# Reading an antibody interface on UPF0235 protein E3J82_03340

The target was UPF0235 protein E3J82_03340 from a Thorarchaeota archaeon. The site combined several loops with neighbouring strands and helical positions, presenting both charged and hydrophobic side chains to an antibody Fv. None of these binders was made or assayed, so every structure and binding effect is a prediction.

Target sequence, possibly one domain of the protein: MCPTYMSKMVVEDTADGVLLRVVVKPKSRTRTFIAEIGVESVNLNLRAPAREGKANAELLKRVAKLLKLSTADVVLVSGSKSRDKTLLIRGVMADRVLGALQAVKNNK

Starting Fv: VH: EVKLVESGGGLVKPGGSLKLSCAASGFTFSDSRMSWIRQTPEKRLEWVATIYGGDGNIYYPDSVKGRFTISKDNARNTLYLQMSSLRSGDTALYYCTRHVGGPEYGLVWGQGTTVTVSS VL: DVLMTQTPLSLPVSLGDQASISCRSSQSLQYYNNVTFLEWYLQKPGQSPKLLIYKVSNRASGVPDRFSGSGSGTDFTLKISRVEAEDLGVYYCFQDSVKSSTFGSGTKLEIK

Numbering runs sequentially along each chain and follows no antibody scheme. Binder residues are marked VH or VL, and unmarked residues belong to the target.

In the starting model, VH lay along the target loop from Lys68 to Asp73 and reached across to Gly91 and Arg96. VL covered Asp16 and the strand residues Leu19, Val75 and Val77. Both chains met Arg90. Each round modified the working design, meaning the best design up to that point.

## The charged contacts of CDR-L3, CDR-L1 and CDR-H1

Round 1, VH Ser32Leu + VL Asp96Ser, underperformed the starting design in silico by a wide margin and was dropped. VL Asp96 had held target Arg90 through a salt bridge and a backbone hydrogen bond, whereas VH Ser32 had no consistent contact. Serine cannot supply that countercharge, but a bulky leucine might also have disturbed CDR-H1. The variant could not be placed reliably on the target, leaving both explanations open.

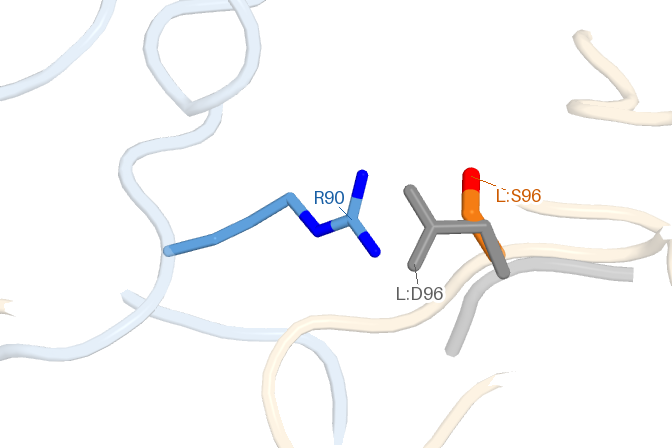
VL Asp96Ser near target Arg90, with the variant laid onto the earlier pose; in close-ups the old side chain is gray, the new one orange and target residues blue. Here and below, any dashes link polar atoms that lie close in one sampled model; the discussion ignores those that don't recur across predictions.

In round 2, VH Asp31Ser + VL Tyr31Lys was predicted to be beneficial and became the working design. VL Tyr31 had simply rested against target Asp16, and the lysine kept that contact while adding a salt bridge. VH Ser31 preserved the main-chain hydrogen bond with Ser70, its packing shifting from Lys68 to Leu69. Giving an acidic loop residue a positive partner was the most evident reason for the gain, although neither substitution was tried alone.

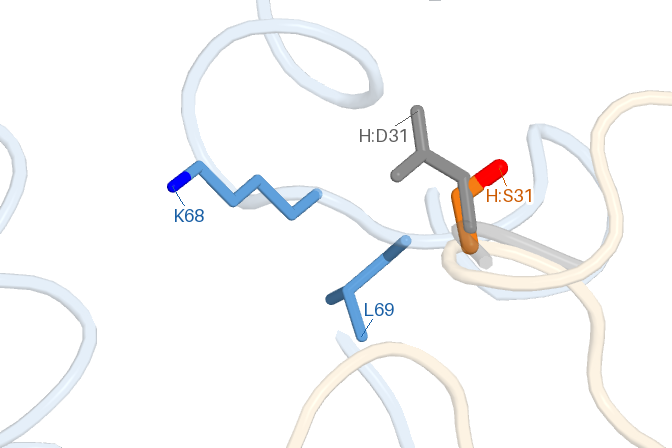
VH Asp31Ser beside target Lys68 and Leu69.

## Around target Leu69, Asp73 and Arg90

Round 3 combined VH Gly53Ala + VH Asp55Asn + VH Val100Thr, which was expected to hurt and was not kept. The alanine turned a glancing approach into packing against target Leu69, but VH Ser31 lost its own contact with that leucine. The other two positions stayed marginal, near Arg96 and Ala72 respectively, and VL Tyr32 picked up Asp16. These small exchanges did not clearly explain the decline.

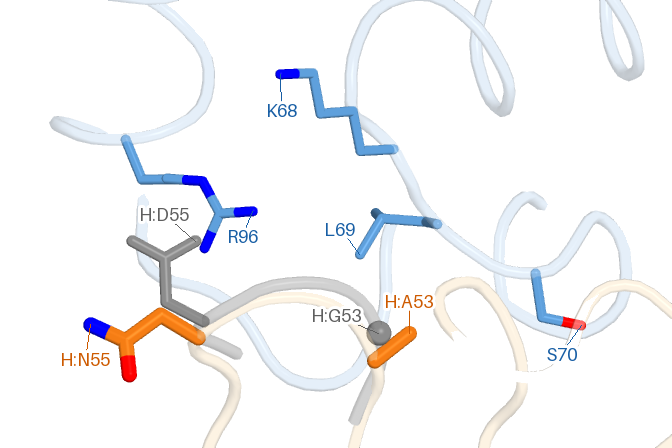
VH Gly53Ala + VH Asp55Asn with target Lys68, Leu69, Ser70 and Arg96.

VL Phe37Leu, alone in round 4, was predicted to be deleterious, so the phenylalanine stayed. Its ring had lain against target Val75 and Arg90, while leucine only grazed the arginine. Hydrophobicity alone was apparently insufficient. A phenyl ring reaches farther and offers a flat face that suits both a valine and the long side chain of an arginine.

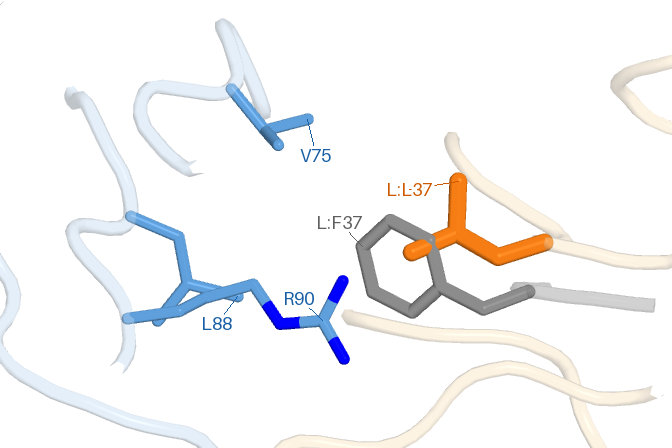
VL Phe37Leu among target Val75, Leu88 and Arg90.

Round 5, VH Arg33Ala + VH Tyr105Gly, underperformed in silico and was discarded. VH Arg33 had formed a salt bridge with target Asp73, which alanine hardly reached. Glycine gave up the tyrosine's contact with Ala72, and VL Phe37 also came away from Arg90. Removing a charge pair and an aromatic surface together probably left this loop poorly held, but their separate costs remained unknown.

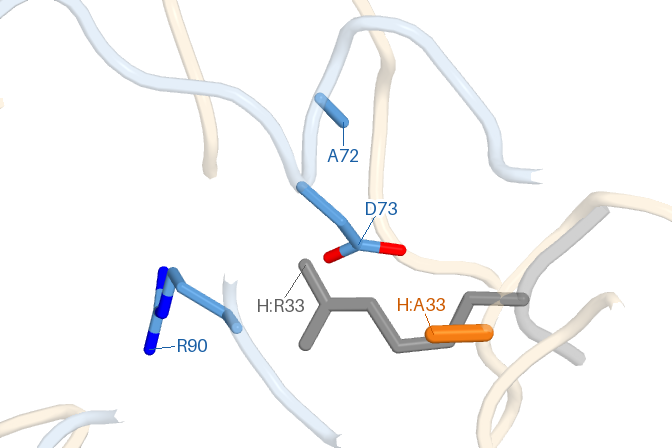
VH Arg33Ala with target Ala72, Asp73 and Arg90.

For round 6, VH Tyr52Asn + VL Asp96Leu, the prediction was strongly deleterious, and the working design stood. The tyrosine had covered target Asp73, Arg90 and Gly91, and the aspartate had paired with Arg90. No dependable binding arrangement emerged for the variant. Taking a ring and a countercharge away from the same arginine was a plausible cause, though here too the loss of VL Asp96 was not isolated.

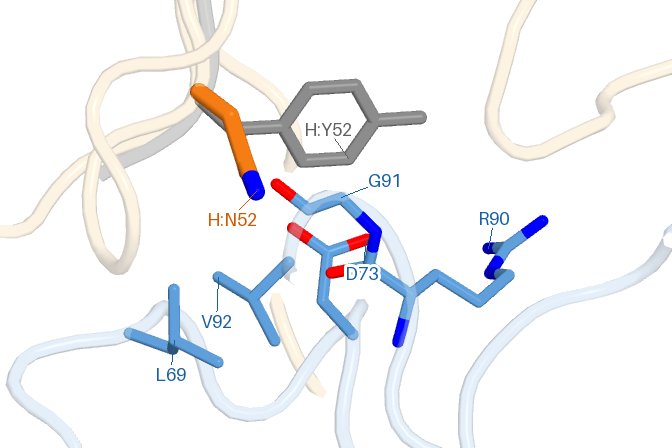
VH Tyr52Asn, laid onto the earlier pose, with target Leu69, Asp73, Arg90, Gly91 and Val92.

Round 7 introduced VH Gly54Asn + VL Val98Thr, which outperformed the working design in silico and was carried forward. Threonine is close to valine in shape, and it kept the packing against target Asp16 and Arg90 while adding hydrogen bonds to the Asp16 backbone and to Arg90.

On the other chain, VH Gly54 had been only loosely touching Lys68 and Arg96 in the working design. Asparagine settled against Lys68 and restored the backbone hydrogen bonds to both residues that the starting model had shown. Either substitution could have contributed by satisfying polar groups at the interface.

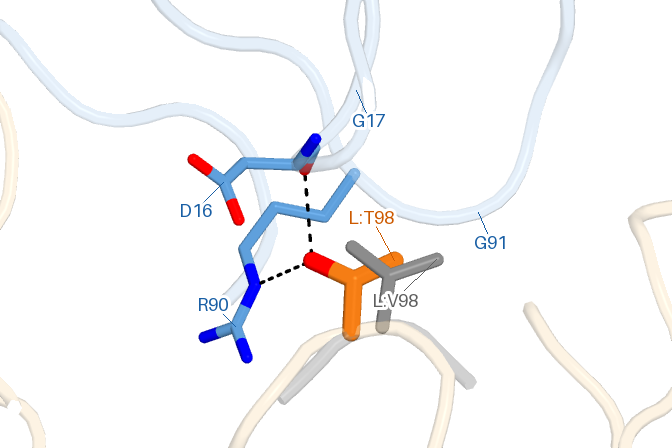
VL Val98Thr beside target Asp16, Gly17, Arg90 and Gly91.

## CDR-H3 and the target loop at Thr71

VH His99Arg, the sole substitution in round 8, was expected to help and joined the working design. Histidine had only skimmed target Ser70 and Ala72, whereas arginine made firm contact with Ala72. No new salt bridge appeared, so the benefit may have come from the reach of the longer, more flexible side chain.

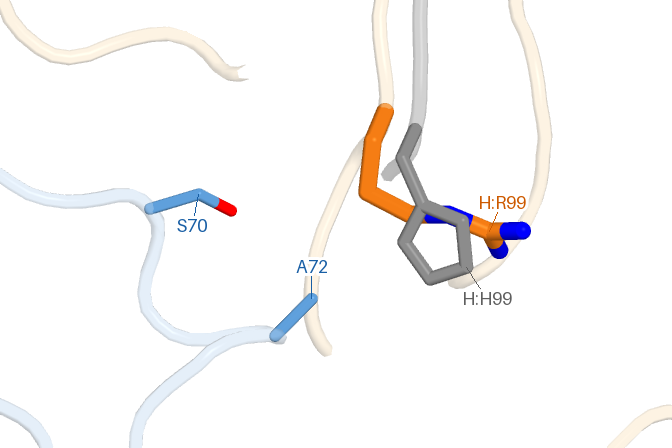
VH His99Arg next to target Ser70 and Ala72.

Round 9 tried VH Gly101His, which was predicted to be strongly deleterious and was rejected. Glycine had lightly touched target Ser70, Thr71 and Ala72. Histidine hydrogen-bonded to Thr71 and pressed against both Thr71 and Ala72, but there were losses elsewhere. VH Ser31 left Lys68, VL Thr98 stopped packing against Asp16, and VL Ser97 lost a backbone hydrogen bond to Arg90. Making room for the ring may have unsettled both chains, outweighing the local gains.

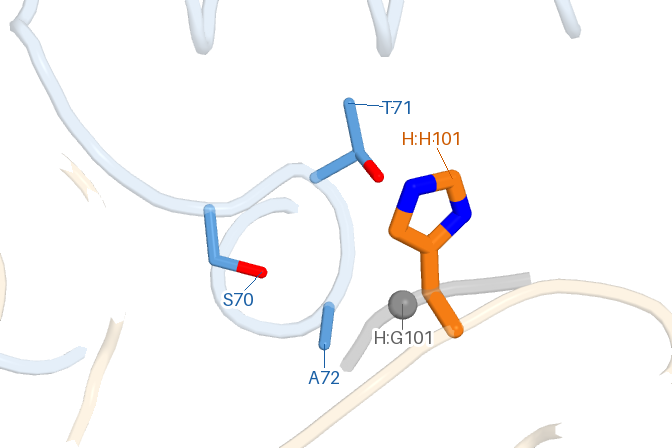
VH Gly101His with target Ser70, Thr71 and Ala72.

In round 10, VH Val100Thr + VH Gly102Asp + VH Leu107Met outperformed in silico, and all three were retained. VH Asp102 replaced a faint contact with packing and a backbone hydrogen bond to target Thr71. VH Thr100 remained peripheral, and neither residue at VH position 107 engaged the target consistently. Farther away, VL Val35 gained contact with Val77 and VL Phe37 with Leu88, while VH Asn54 lost its main-chain bond with Lys68.

A better hold on Thr71 and the strands offered a reasonable explanation, without singling out one substitution. VH Val100Thr had also appeared in the unsuccessful round 3, so its own effect stayed unresolved.

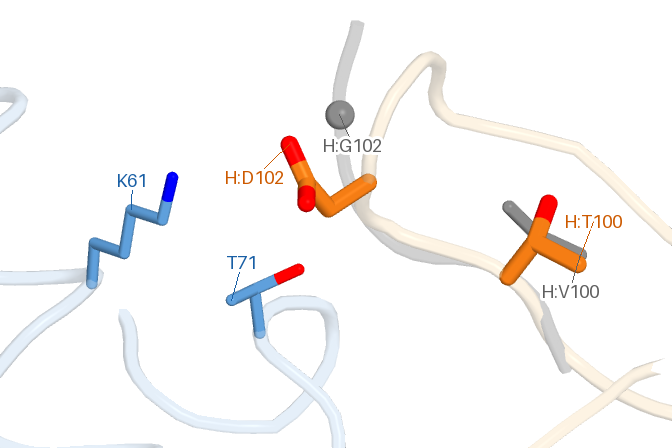
VH Gly102Asp + VH Val100Thr with target Lys61 and Thr71, the old binder laid onto the new pose.

## CDR-H1 and CDR-H2

Round 11, VH Arg33Gln + VH Gly53Ile, was expected to hurt badly and was set aside. Neither new side chain found a lasting target contact. The salt bridge to Asp73 disappeared, as did the glycine's light touch on Lys68, Leu69 and Val92. The Fv shifted, VH Asn54 came off Lys68, and both VH Asn54 and VH Asp55 lost backbone hydrogen bonds to Arg96. Any relief from moving a positive charge away from target Arg90 was apparently outweighed by the missing charge pair, the added bulk in CDR-H2, or both.

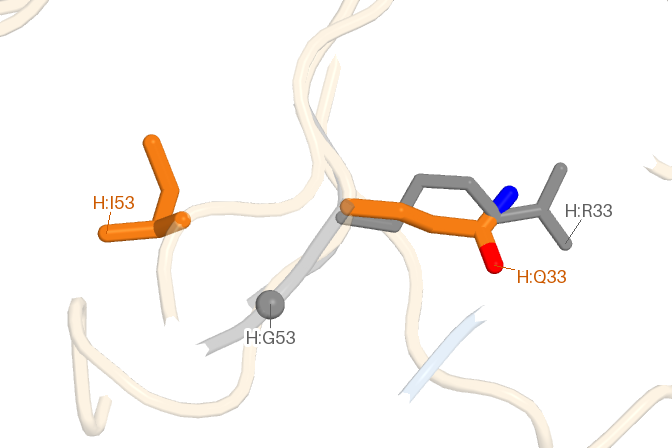
VH Arg33Gln + VH Gly53Ile, the old binder laid onto the new pose, with no target residue close enough to be drawn.

VH Ser31Pro + VH Tyr52Val + VH Gly53Phe followed in round 12 and underperformed severely in silico, leaving the working design unchanged. With proline, which restricts the backbone and lacks an amide hydrogen, the main-chain bond with target Ser70 was gone. Valine kept only a trace of the tyrosine's contact with Asp73, and phenylalanine merely brushed Lys68. The binder moved again, and VH Asn54 lost its hold on Leu67, Lys68 and Arg96. Every replacement of VH Gly53 had accompanied a decline, suggesting a need for glycine, although other substitutions were always present.

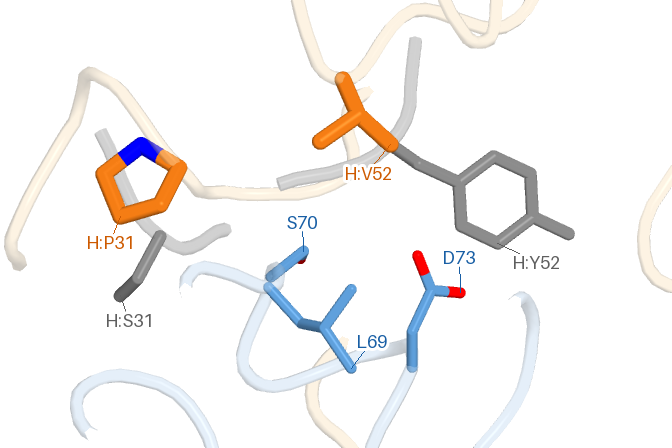
VH Ser31Pro + VH Tyr52Val with target Leu69, Ser70 and Asp73, the old binder laid onto the new pose.

Round 13 made the single substitution VH Tyr52Phe, which was predicted to be neutral, so tyrosine remained. Phenylalanine covered target Asp73, Arg90 and Gly91 just as before, although VL Ser97 lost its backbone bond to Arg90. The hydroxyl therefore seemed dispensable, with the ring providing the useful surface.

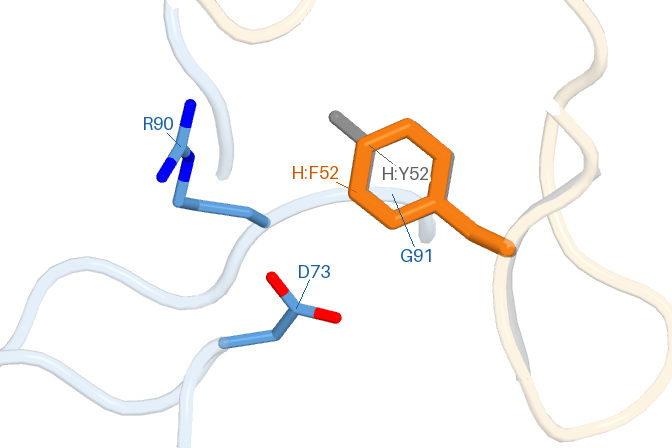
VH Tyr52Phe against target Asp73, Arg90 and Gly91.

## The target strands and the loops at Asp16 and Gly91

In round 14, VL Tyr32Phe performed about level with the working design in silico and was not adopted. The hydrogen bond to target Thr14 became a packing contact, and the ring still lay against Asp16, Leu19, Val77 and Leu88. VL Asn34 gained contact with Val77 as VL Val35 lost Val75 and Val77. On this largely hydrophobic patch, coverage probably mattered more than the hydroxyl's bond.

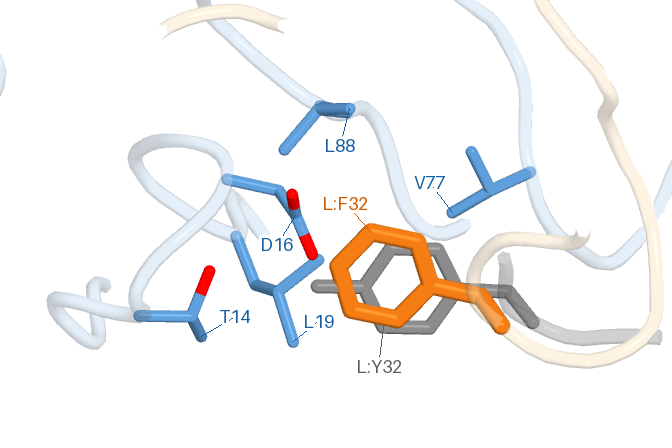
VL Tyr32Phe with target Thr14, Asp16, Leu19, Val77 and Leu88.

VH Asn57Ser, in round 15, was expected neither to help nor to hurt, and asparagine was kept. Serine maintained the packing and main-chain bond with target Gly91 and added a hydrogen bond to its backbone. A salt bridge also appeared between VH Asp102 and Lys61. These additions brought no evident advantage, perhaps because polar groups must give up water to pair with each other.

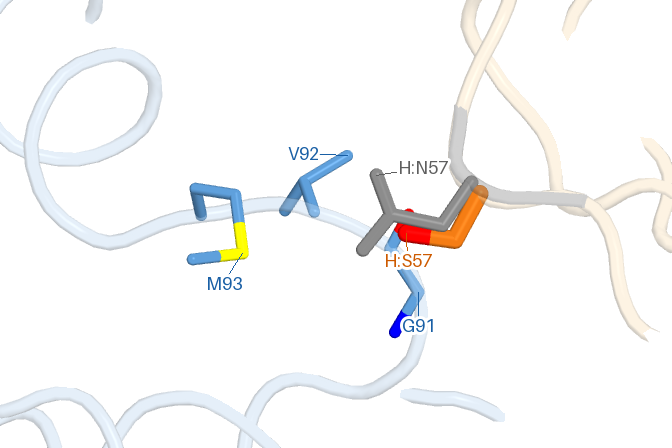
VH Asn57Ser beside target Gly91, Val92 and Met93.

Round 16, VL Thr98Ile, was predicted to be deleterious, so threonine stayed. Isoleucine rested against target Asp16 and Arg90 but could not reproduce the side-chain hydrogen bonds to them. VL Ser97 also lost its backbone bond to Arg90, and a regained salt bridge from VL Asp96 to that arginine did not compensate. Alongside round 7, this suggested that the position preferred a small hydroxyl-bearing residue to a purely hydrophobic one.

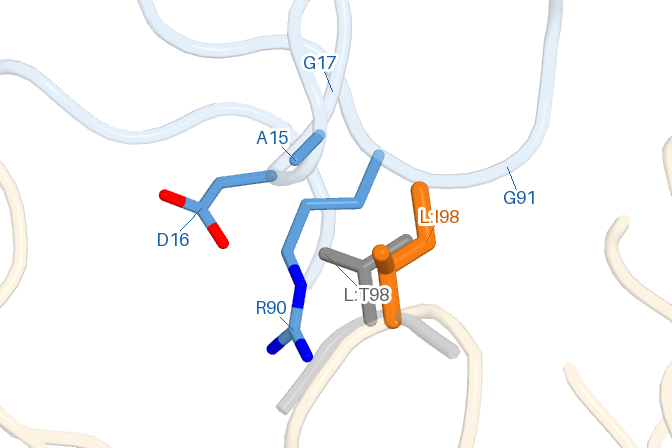
VL Thr98Ile with target Ala15, Asp16, Gly17, Arg90 and Gly91.

Round 17 brought together VH Ser31Thr + VH Tyr52Arg + VL Val35Tyr, which greatly underperformed in silico and was dropped. The serine had engaged target Lys68 through Ser70, the tyrosine Asp73, Arg90 and Gly91, and the valine Val75 and Val77. The variant had no trustworthy placement from which to read new contacts. Positive charge beside Arg90 and crowding on the strand were possible causes, but remained conjecture.

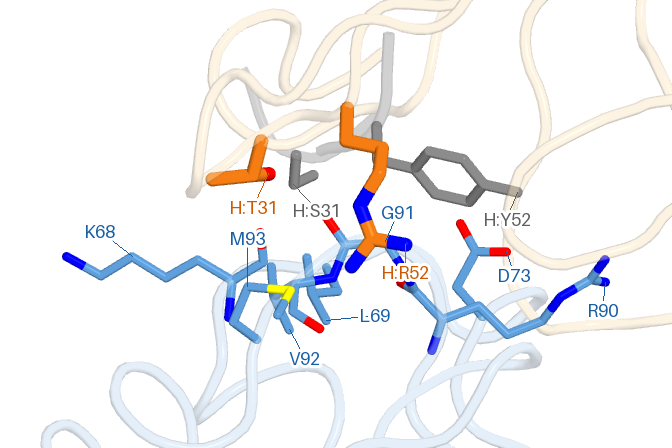
VH Tyr52Arg + VH Ser31Thr, laid onto the earlier pose, with target residues including Lys68, Leu69, Asp73 and Arg90.

## The whole interface

The best design overall came from round 10 and far outperformed the start in silico, with a confidently predicted interface. It carried VH Asp31Ser + Gly54Asn + His99Arg + Val100Thr + Gly102Asp + Leu107Met, together with VL Tyr31Lys + Val98Thr.

Final Fv: VH: EVKLVESGGGLVKPGGSLKLSCAASGFTFSSSRMSWIRQTPEKRLEWVATIYGNDGNIYYPDSVKGRFTISKDNARNTLYLQMSSLRSGDTALYYCTRRTGDPEYGMVWGQGTTVTVSS VL: DVLMTQTPLSLPVSLGDQASISCRSSQSLQKYNNVTFLEWYLQKPGQSPKLLIYKVSNRASGVPDRFSGSGSGTDFTLKISRVEAEDLGVYYCFQDSTKSSTFGSGTKLEIK

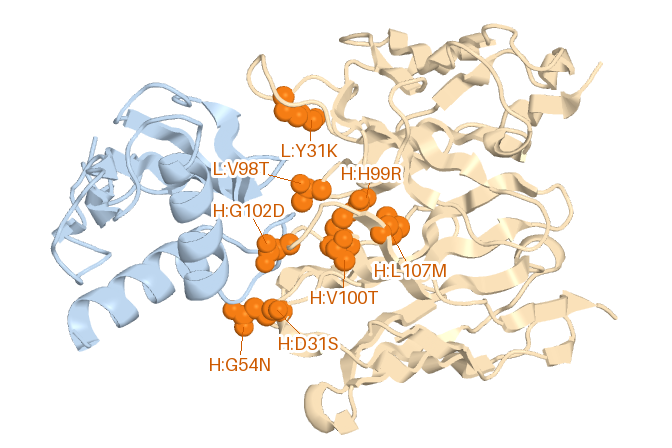
The final complex, with the target pale blue, the binder pale orange and side chains that differ from the start as orange spheres.

On the VL side, the predictions favored polar partners for target Asp16 and Arg90: a positive VL Lys31 for the aspartate, and a small hydroxyl at VL Thr98 linking the two. VL Asp96 looked worth keeping, although it was never changed alone and its final contact with Arg90 was a backbone bond. The strands were covered by VL Val35 and by aromatics at VL positions 32 and 37, with tyrosine or phenylalanine serving about equally at 32.

On the VH side, they favored Arg33 of CDR-H1 opposite target Asp73, an aromatic ring at VH position 52, and the long VH Arg99 against Ala72. Backbone hydrogen bonds from VH Ser31, VH Asn54, VH Asp55, VH Asn57, VH Gly101 and VH Asp102 completed the fit, all from glycines or compact polar residues.

The predictions argued most directly against histidine's bulk at VH Gly101, leucine in place of VL Phe37 and isoleucine in place of VL Thr98. Combined substitutions also cautioned against enlarging VH Gly53, removing the ring at VH position 52 or neutralizing VH Arg33. They favored additions that left the rest of the Fv well seated, since a new local contact alone did not ensure better predicted binding.